Designing a minibinder against a Lactobacillaceae thioredoxin family protein

The target is a thioredoxin family protein from Lactobacillaceae.

Target sequence: MNVINDKDIIVLGTGCPKCKKLSDNVQKVINDNNLKQSFTYLTDSVLMANLGIMSSPALIIHGNTVSTGKLLTSKEIVKLFQQNNIL

Starting binder sequence: NRHYSEEERRRKFYENYGELMAASLAIRYIELRREGYSEREIMRELMRMIRQFFRNFLEDLRELQ

Predicted starting complex, target first:
Amino acid sequence: MNVINDKDIIVLGTGCPKCKKLSDNVQKVINDNNLKQSFTYLTDSVLMANLGIMSSPALIIHGNTVSTGKLLTSKEIVKLFQQNNIL
Amino acid sequence: NRHYSEEERRRKFYENYGELMAASLAIRYIELRREGYSEREIMRELMRMIRQFFRNFLEDLRELQ
């Protein structure tokens, strides 16, 4: 099953500390901007492998991987959302 | 996740990381076989991936401390 198309925004990872923090930062940006887009945090290593992602966490927007291996700040997330038609 | 102890969270991280590495290597092997690469070329790529996975794992492990 290919869940990357079921949500607008996905944080995908191995459960590392950066993964949880990134998820929290994404949720905060969503809440602060009253966004209606769907979001989920998912730990699914086989999905990561199928997508060729070797570094956790990954941020996926509308089925496209836009960041890997990085704990994005709220400011960086806002910029990515703007670049990907969420903001 | 307030429902998980730190030990449980750490164990899940190890399990997920191991699965990521194993699945990634298996998928890459199959891809390269289908593309006609020699066993020597395939082993070189898999060893490169293993080294990168260990570097990533060690970095993430330090952050769990």
């Amino acid at each position: 099953m290919n869940v990357i198309n079921d949500k607008d925004i996905i944080v995908l990872g191995t459960g590392c500390p950066k993964c949880k923090k990134l998820s929290d930062n994404v949720q905060k940006v969503i809440n602060d901007n009253n966004l209606k887009q769907s979001f989920t945090y998912l730990t699914d290593s086989v999905l990561m492998a199928n997508l060729g992602i070797m570094s956790s966490p990954a941020l996926i927007i509308h089925g496209n991987t836009v960041s890997t291996g990085k704990l994005l700040t709220s400011k960086e997330i806002v910029k990515l959302f703007q670049q990907n038609n969420i903001l | 996740n307030r429902h998980y102890s730190e030990e449980e969270r750490r164990r899940k991280f190890y399990e997920n990381y191991g699965e990521l590495m194993a699945a990634s290597l298996a998928i890459r092997y199959i891809e390269l076989r289908r593309e006609g690469y020699s066993e020597r070329e395939i082993m070189r790529e898999l060893m490169r991936m293993i080294r990168q996975f260990f570097r990533n794992f060690l970095e993430d492990l330090r952050e769990l401390q």

All structures here are computed, and every effect on binding is a prediction that no experiment has checked.

What happens when the binder takes Glu19Asn and Ser24Asn, given that Glu19 rests against target Ser45 and Val46 and Ser24 only grazes target Ala49? The result is a predicted loss, so the starting design remains the incumbent, the best so far. Asn24 meets target Ala49 and Met54 and hydrogen-bonds to the Ile53 backbone, but Asn19 hardly reaches the target. Binder Leu20, Asn56 and Asp60 each lose an interaction, which may outweigh the additions.

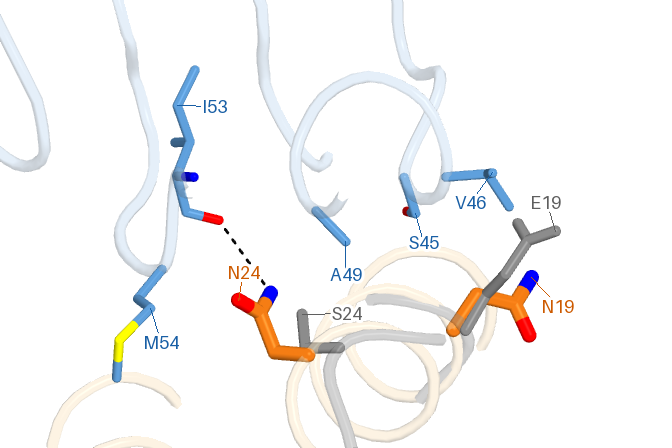
Ser24Asn and Glu19Asn near target Ser45, Ala49 and Ile53, with old side chains gray, new ones orange and target residues blue. Here and below, any dashes link polar atoms that lie close in one sampled model; only those that persist from model to model count as bonds in the text.

Binder Asn16 hydrogen-bonds to the target's Thr14 backbone and Ser45, while Glu63 leans on target Lys18, so how do Asn16Trp and Glu63Gln fare? They are predicted to destabilize the complex. Trp16 covers target Thr14 and Gly15 without either hydrogen bond, and Gln63 only brushes Lys18. A large ring may be a poor trade for polar contacts along this loop.

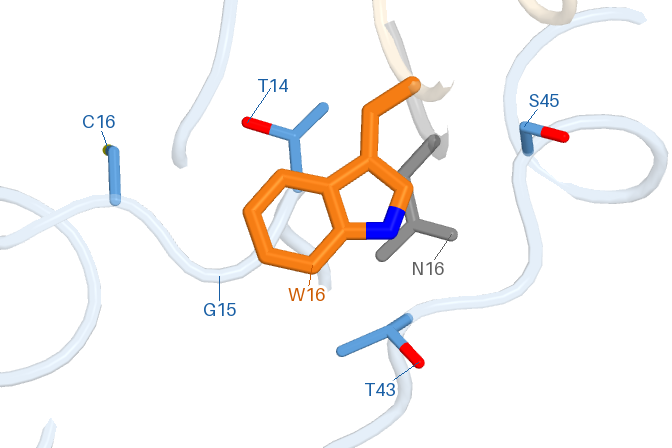
Asn16Trp beside target Thr14, Gly15 and Ser45.

What about Asn1Trp, Leu20Met and Glu63Ala, where Asn1 has no steady partner, Leu20 sits against target Ser45, Met48 and Ala49, and Glu63 meets target Lys18? This round brings a predicted loss. Trp1 finds target Gly15, Cys19, Lys20 and Tyr41, but Met20 exchanges Ala49 for Thr14, and Ala63 exchanges Lys18 for Pro17. The new patch apparently cannot repay the changes at the established site.

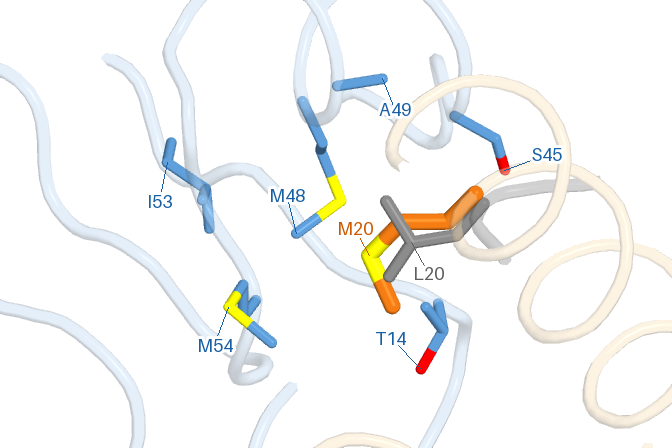
Leu20Met among target Thr14, Ser45, Met48 and Ala49.

With binder Glu19 against target Ser45 and Val46, and Leu64 against target Pro17, what follows from Glu19Ile and Leu64Met? A predicted gain follows, and both mutations enter the incumbent. Ile19 keeps the Ser45 contact and Met64 stays on Pro17, although binder Asp60 loses its salt bridge to target Lys18. Removing a partly buried charge at 19 could help, but neither mutation is tested alone.

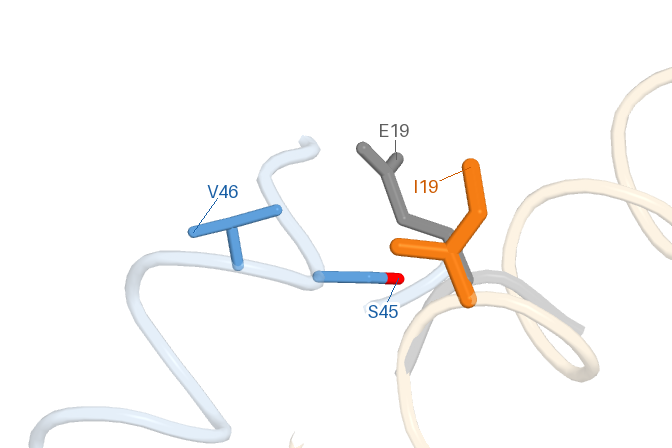
Glu19Ile beside target Ser45 and Val46.

How does the binder respond to Ala23Val and Asn56Glu, when Ala23 skims target Ala49 and Asn56 hydrogen-bonds to the target's Met54 backbone and Ser55? The pair is predicted to destabilize the complex. Val23 settles on Ala49, and Glu56 still bonds to Ser55 but loses the backbone bond. Glutamate lacks the hydrogen-bond donor of asparagine's side chain, a plausible cause.

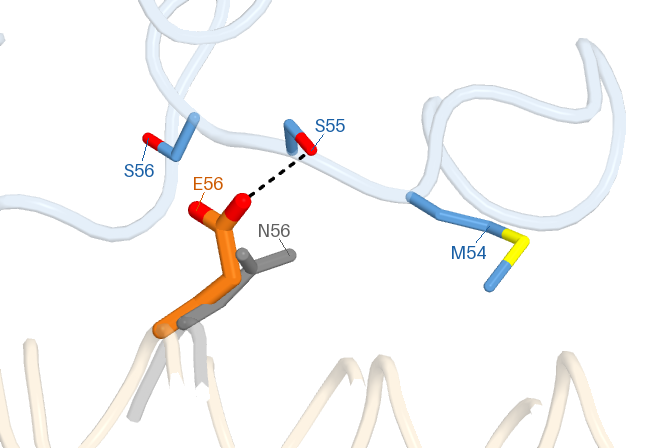
Asn56Glu beside target Met54 and Ser55.

Binder Phe13 lies on target Cys16, Leu20 on target Met48 and Ala49, and Ala23 just by Ala49, so what do Phe13Arg, Leu20His and Ala23Glu do? They give a large predicted loss. The binder can no longer be placed reliably, so its new contacts are unknown. Three polar or charged groups probably spoil a face that relies on nonpolar packing.

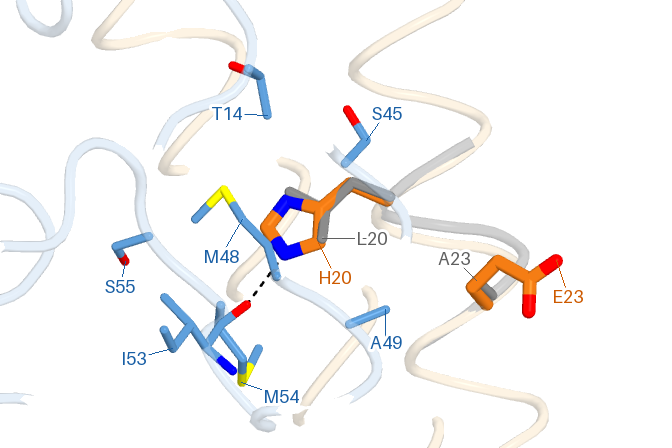
Leu20His and Ala23Glu with target Met48, Ala49 and Met54.

What comes of Lys12Met, at a position with no lasting target contact, together with Leu20Tyr, replacing the leucine on target Met48 and Ala49? The outcome is a predicted loss. Met12 stays free, while Tyr20 spreads widely and hydrogen-bonds to the backbone of target Ile53, Met54 and Ser55. It gives up Ala49, however, and binder Glu63 leaves target Lys18. Accommodating the ring may cost more than its bonds return.

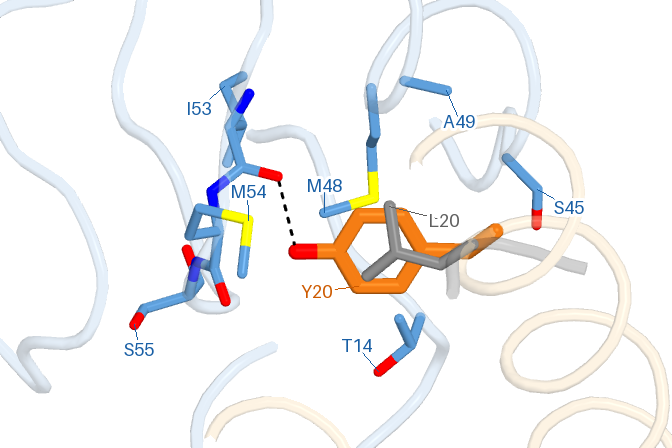
Leu20Tyr among target Met48, Ile53, Met54 and Ser55.

How do Leu20Phe and Asp60Phe compare, replacing that same leucine and an aspartate at the fringe of target Cys16 and Pro17? They are predicted to destabilize the complex severely. Phe60 lies against both residues, and Phe20 reaches target Thr14, Ser45, Met48, Ile53 and Met54 but not Ala49. The contacts alone do not explain so large an effect, though crowding is possible.

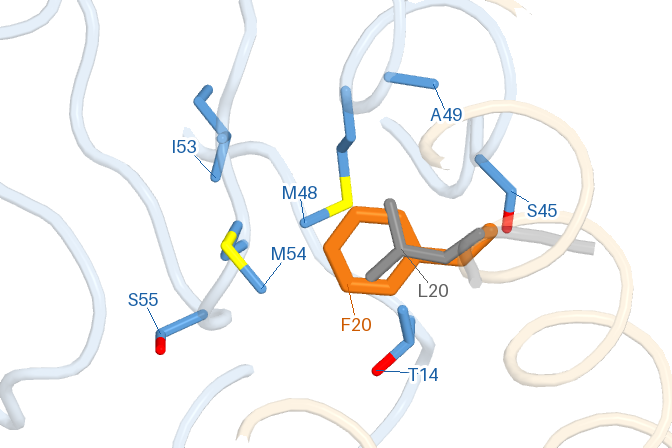
Leu20Phe among target Thr14, Met48, Ala49 and Met54.

What is the effect of Phe13Leu, Asn16Thr and Phe53Tyr, where Phe13 touches target Cys16, Asn16 bonds to target Thr14 and Ser45, and Phe53 presses on target Met54? The predicted loss is large. Leu13 leaves Cys16, Thr16 drops the bond to the Thr14 backbone, and Tyr53 stays on Met54. A looser hold on the target's loop is one likely cost, and burying a hydroxyl could be another.

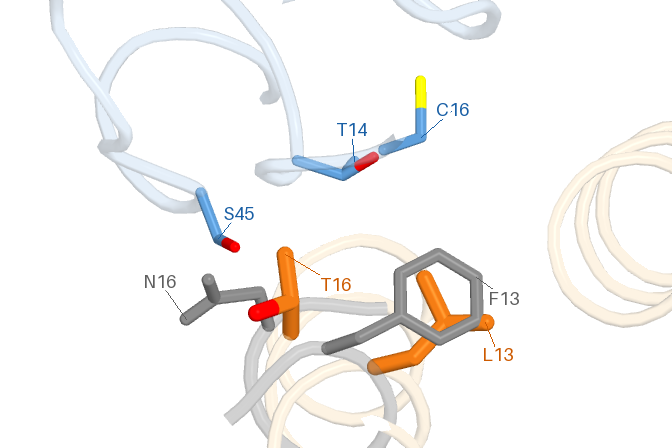
Asn16Thr and Phe13Leu near target Thr14, Cys16 and Ser45.

Binder Ile19 meets target Ser45, Leu20 meets target Met48 and Ala49, and Glu59 forms a salt bridge with target Lys18, so what do Ile19Thr, Leu20Met and Glu59Met bring? Together they bring a predicted loss. Thr19 retains Ser45, Met20 again shifts from Ala49 toward Thr14, and Met59 disengages as binder Asp60 takes over the bridge. With that charge pair replaced, poorer packing at 19 or 20 seems the likelier cause.

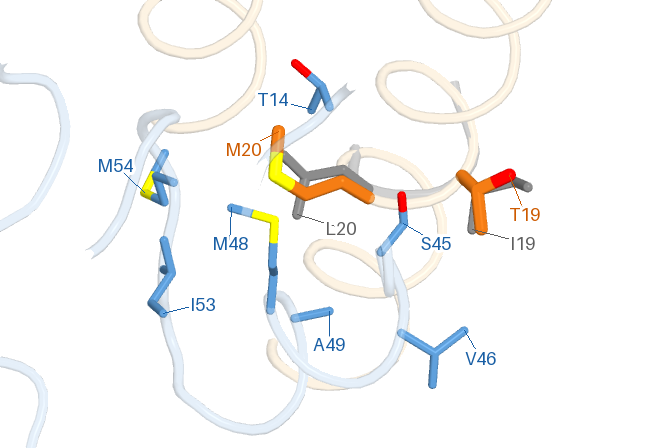
Leu20Met and Ile19Thr near target Thr14, Ser45, Met48 and Ala49.

What if Ser24Gly and Ile27Val trim a serine that grazes target Ala49 and an isoleucine that covers target Ala49 and Asn50? A large predicted loss results, with no dependable bound arrangement. Glycine may loosen the binder's first helix, and the shorter valine may fall short of the target, but neither idea can be checked against contacts.

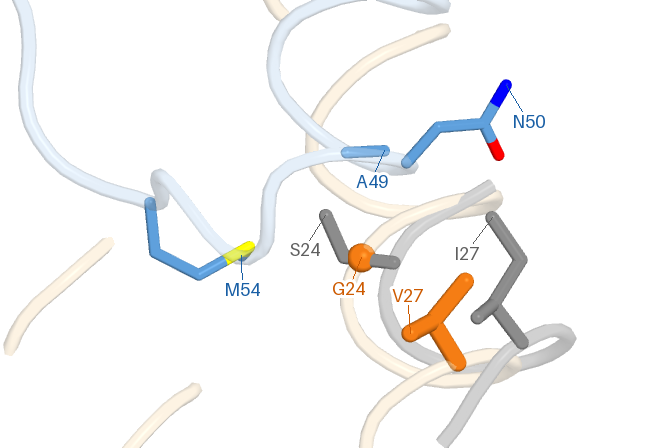
Ile27Val and Ser24Gly with target Ala49 and Asn50.

How do Tyr17Phe, Ala23Val and Phe54Met fare, when binder Tyr17 brushes target Thr14 and Ser45, Ala23 brushes target Ala49, and binder Phe54 has no steady target partner? They are predicted to stabilize the complex, and all three join the incumbent. Val23 now rests on Ala49, Phe17 stays peripheral, and binder Met54 remains off the interface. Valine may fill a small gap, which would point to Asn56Glu as the cost in its earlier pairing, but the credit here cannot be divided.

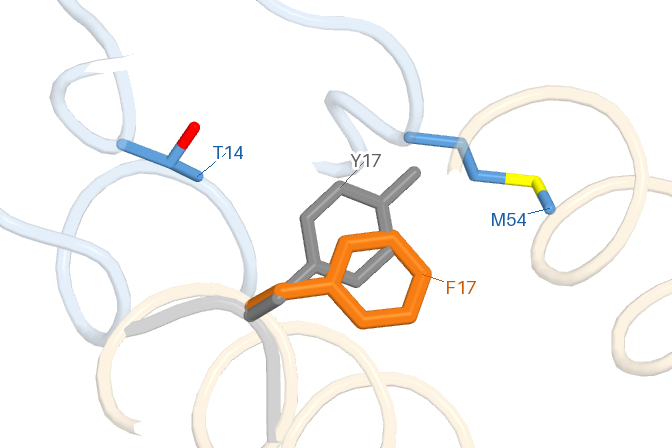
Tyr17Phe with target Thr14 and Met54.

What follows from Ile19Leu, Phe53Met and Glu63Asp, given that Ile19 touches target Ser45, Phe53 touches target Met54, and Glu63 now lies along target Pro17 and forms a salt bridge with Lys18? The complex is predicted to be much less stable. Leu19 adds target Val46 and Met53 keeps its partner, but Asp63 loses the bridge and binder Gln52 slips off target Met54. Aspartate's shorter reach and the missing ring may both matter.

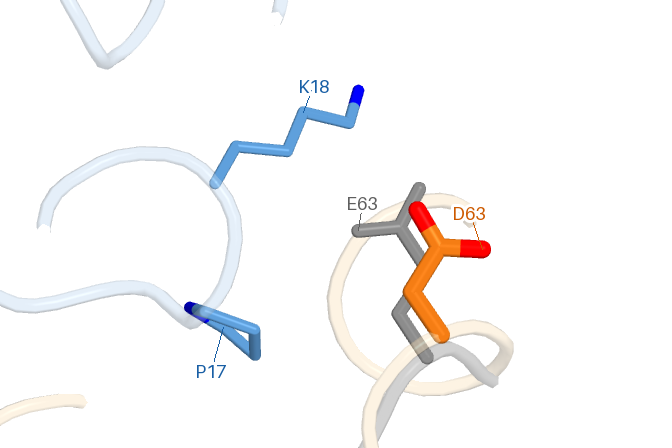
Glu63Asp beside target Pro17 and Lys18.

And if Glu63Asp comes with Phe53Ile, again replacing the glutamate on target Pro17 and Lys18 and the ring on target Met54? This too is a large predicted loss. Asp63 touches only Pro17, and although binder Ile53 meets target Met54, binder Gln52 again loses it. Binder Phe13 also parts from target Thr14. The same two causes are plausible and remain entangled.

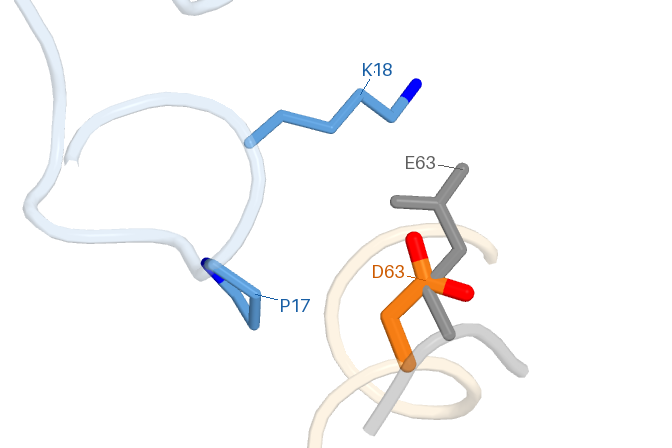
Glu63Asp with target Pro17 and Lys18.

What do Ile30Gly and Phe53Met do, when Ile30 has no steady hold on the target and Phe53 lies against target Met54? They are predicted to destabilize the complex greatly, even with Glu63 in place. Met53 keeps the contact, but target Met54 loses both its packing with binder Gln52 and its backbone bond to binder Asn56. The ring may position these neighbors, though glycine could also weaken the first helix.

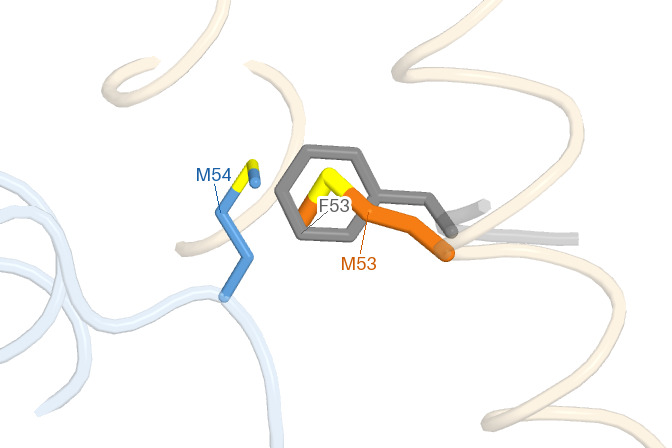
Phe53Met beside target Met54.

How much do Arg9Glu, Lys12Arg and Ile30Gly matter, all at binder positions without persistent target contacts? Predicted binding is essentially unchanged, and the incumbent is kept. Arg12 just reaches target Thr14 and Thr43, while the other two stay clear. Gly30 appears tolerable here, which suggests that Phe53Met drives the previous round's loss.

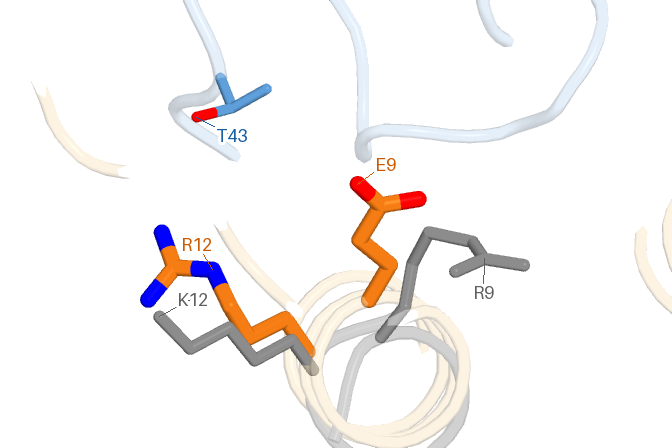
Lys12Arg and Arg9Glu with target Thr43.

What happens when Tyr4Pro and Glu6Pro, both off the interface, accompany Asn56Glu, replacing the asparagine bonded to target Met54 and Ser55? The round ends in a predicted loss. Glu56 once more holds Ser55 without the Met54 backbone bond. That repetition supports a need for the amide, although prolines may also disturb the start of the helix.

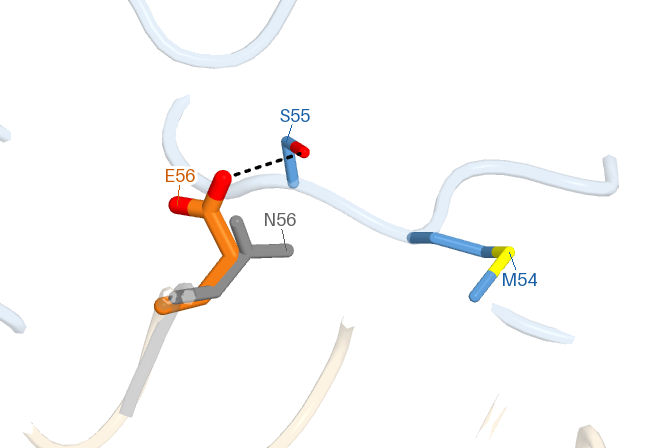
Asn56Glu with target Met54 and Ser55.

What comes of Leu20Phe, Ser24Ile and Asp60Gln, where Leu20 rests on target Met48 and Ala49, Ser24 skims Ala49, and Asp60 meets target Pro17? The predicted loss is large. No reliable placement of the binder emerges, leaving the new contacts unknown. Phe20 has now appeared in two large losses, and extra bulk one helical turn away at 24 may add to the crowding near target Ala49.

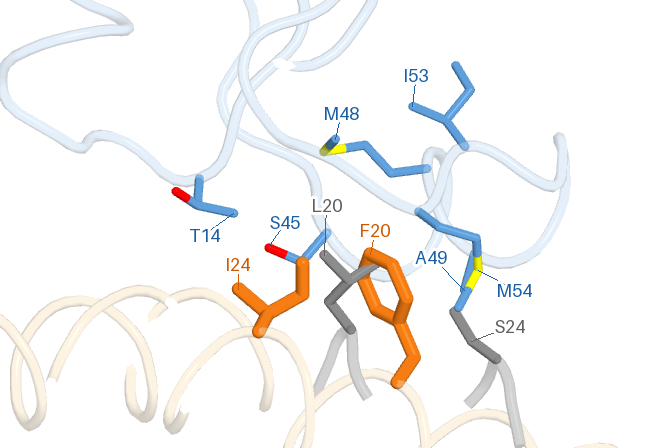
Leu20Phe and Ser24Ile with target Met48, Ala49, Ile53 and Met54.

With binder Asn16 bonded to target Thr14 and Ser45, Ile19 on Ser45, and Glu63 paired with target Lys18, what do Asn16Pro, Ile19Lys and Glu63Gln yield? They are predicted to destabilize the complex. Pro16 loses the Thr14 backbone bond, Lys19 lies along target Ser45 and Val46, and Gln63 scarcely meets Lys18. Binder Asp60 gains a bridge to that lysine as Glu59 loses one. The missing donor and weaker charge pairing probably both contribute.

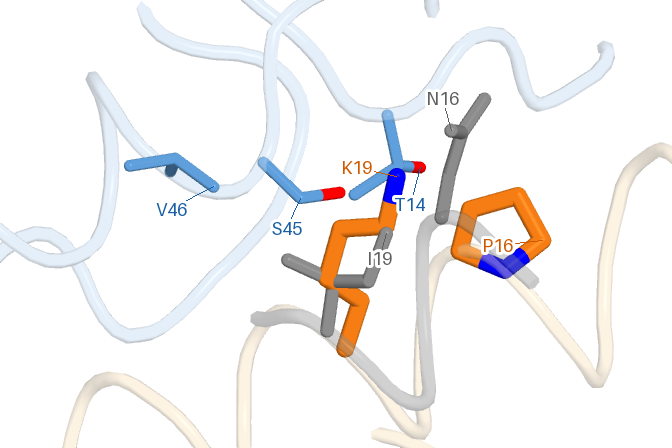
Asn16Pro and Ile19Lys near target Thr14, Ser45 and Val46.

The best design overall is the incumbent carrying Tyr17Phe, Glu19Ile, Ala23Val, Phe54Met and Leu64Met. It shows a large predicted gain over the start, and its interface is modeled with confidence.

Final binder sequence: NRHYSEEERRRKFYENFGILMAVSLAIRYIELRREGYSEREIMRELMRMIRQFMRNFLEDLREMQ

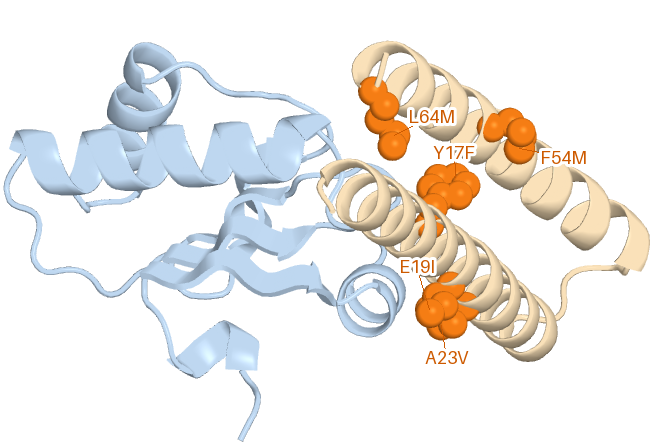
The whole final complex, with the target pale blue, the binder pale orange and the side chains that differ from the start as orange spheres.

The predictions favor a binder whose first helix offers medium-sized nonpolar side chains to the target's helix: Ile19 on target Ser45, Leu20 on Met48 and Ala49, Val23 on Ala49, and Ile27 on Ala49 and Asn50. At the neighboring loop, they favor binder Phe13 against target Thr14 and Cys16, and the small amide of binder Asn16 bonded to the Thr14 backbone.

On the second helix, they favor a phenylalanine ring at binder position 53, joined by Met49 and Gln52 around target Met54, with binder Asn56 bonding to that residue's backbone and to target Ser55. Glutamates at binder positions 59 and 63 supply the charge and reach for target Lys18, while binder Asp60 and Met64 cover target Pro17.

The predictions disfavor rings or methionine at binder position 20, replacing Phe53, giving up the amides at 16 and 56, and shortening or neutralizing Glu63. Every round that changes binder Ser24 also brings a predicted loss. Because the mutations come in groups, each preference is an inference, and added contacts alone do not ensure a predicted gain.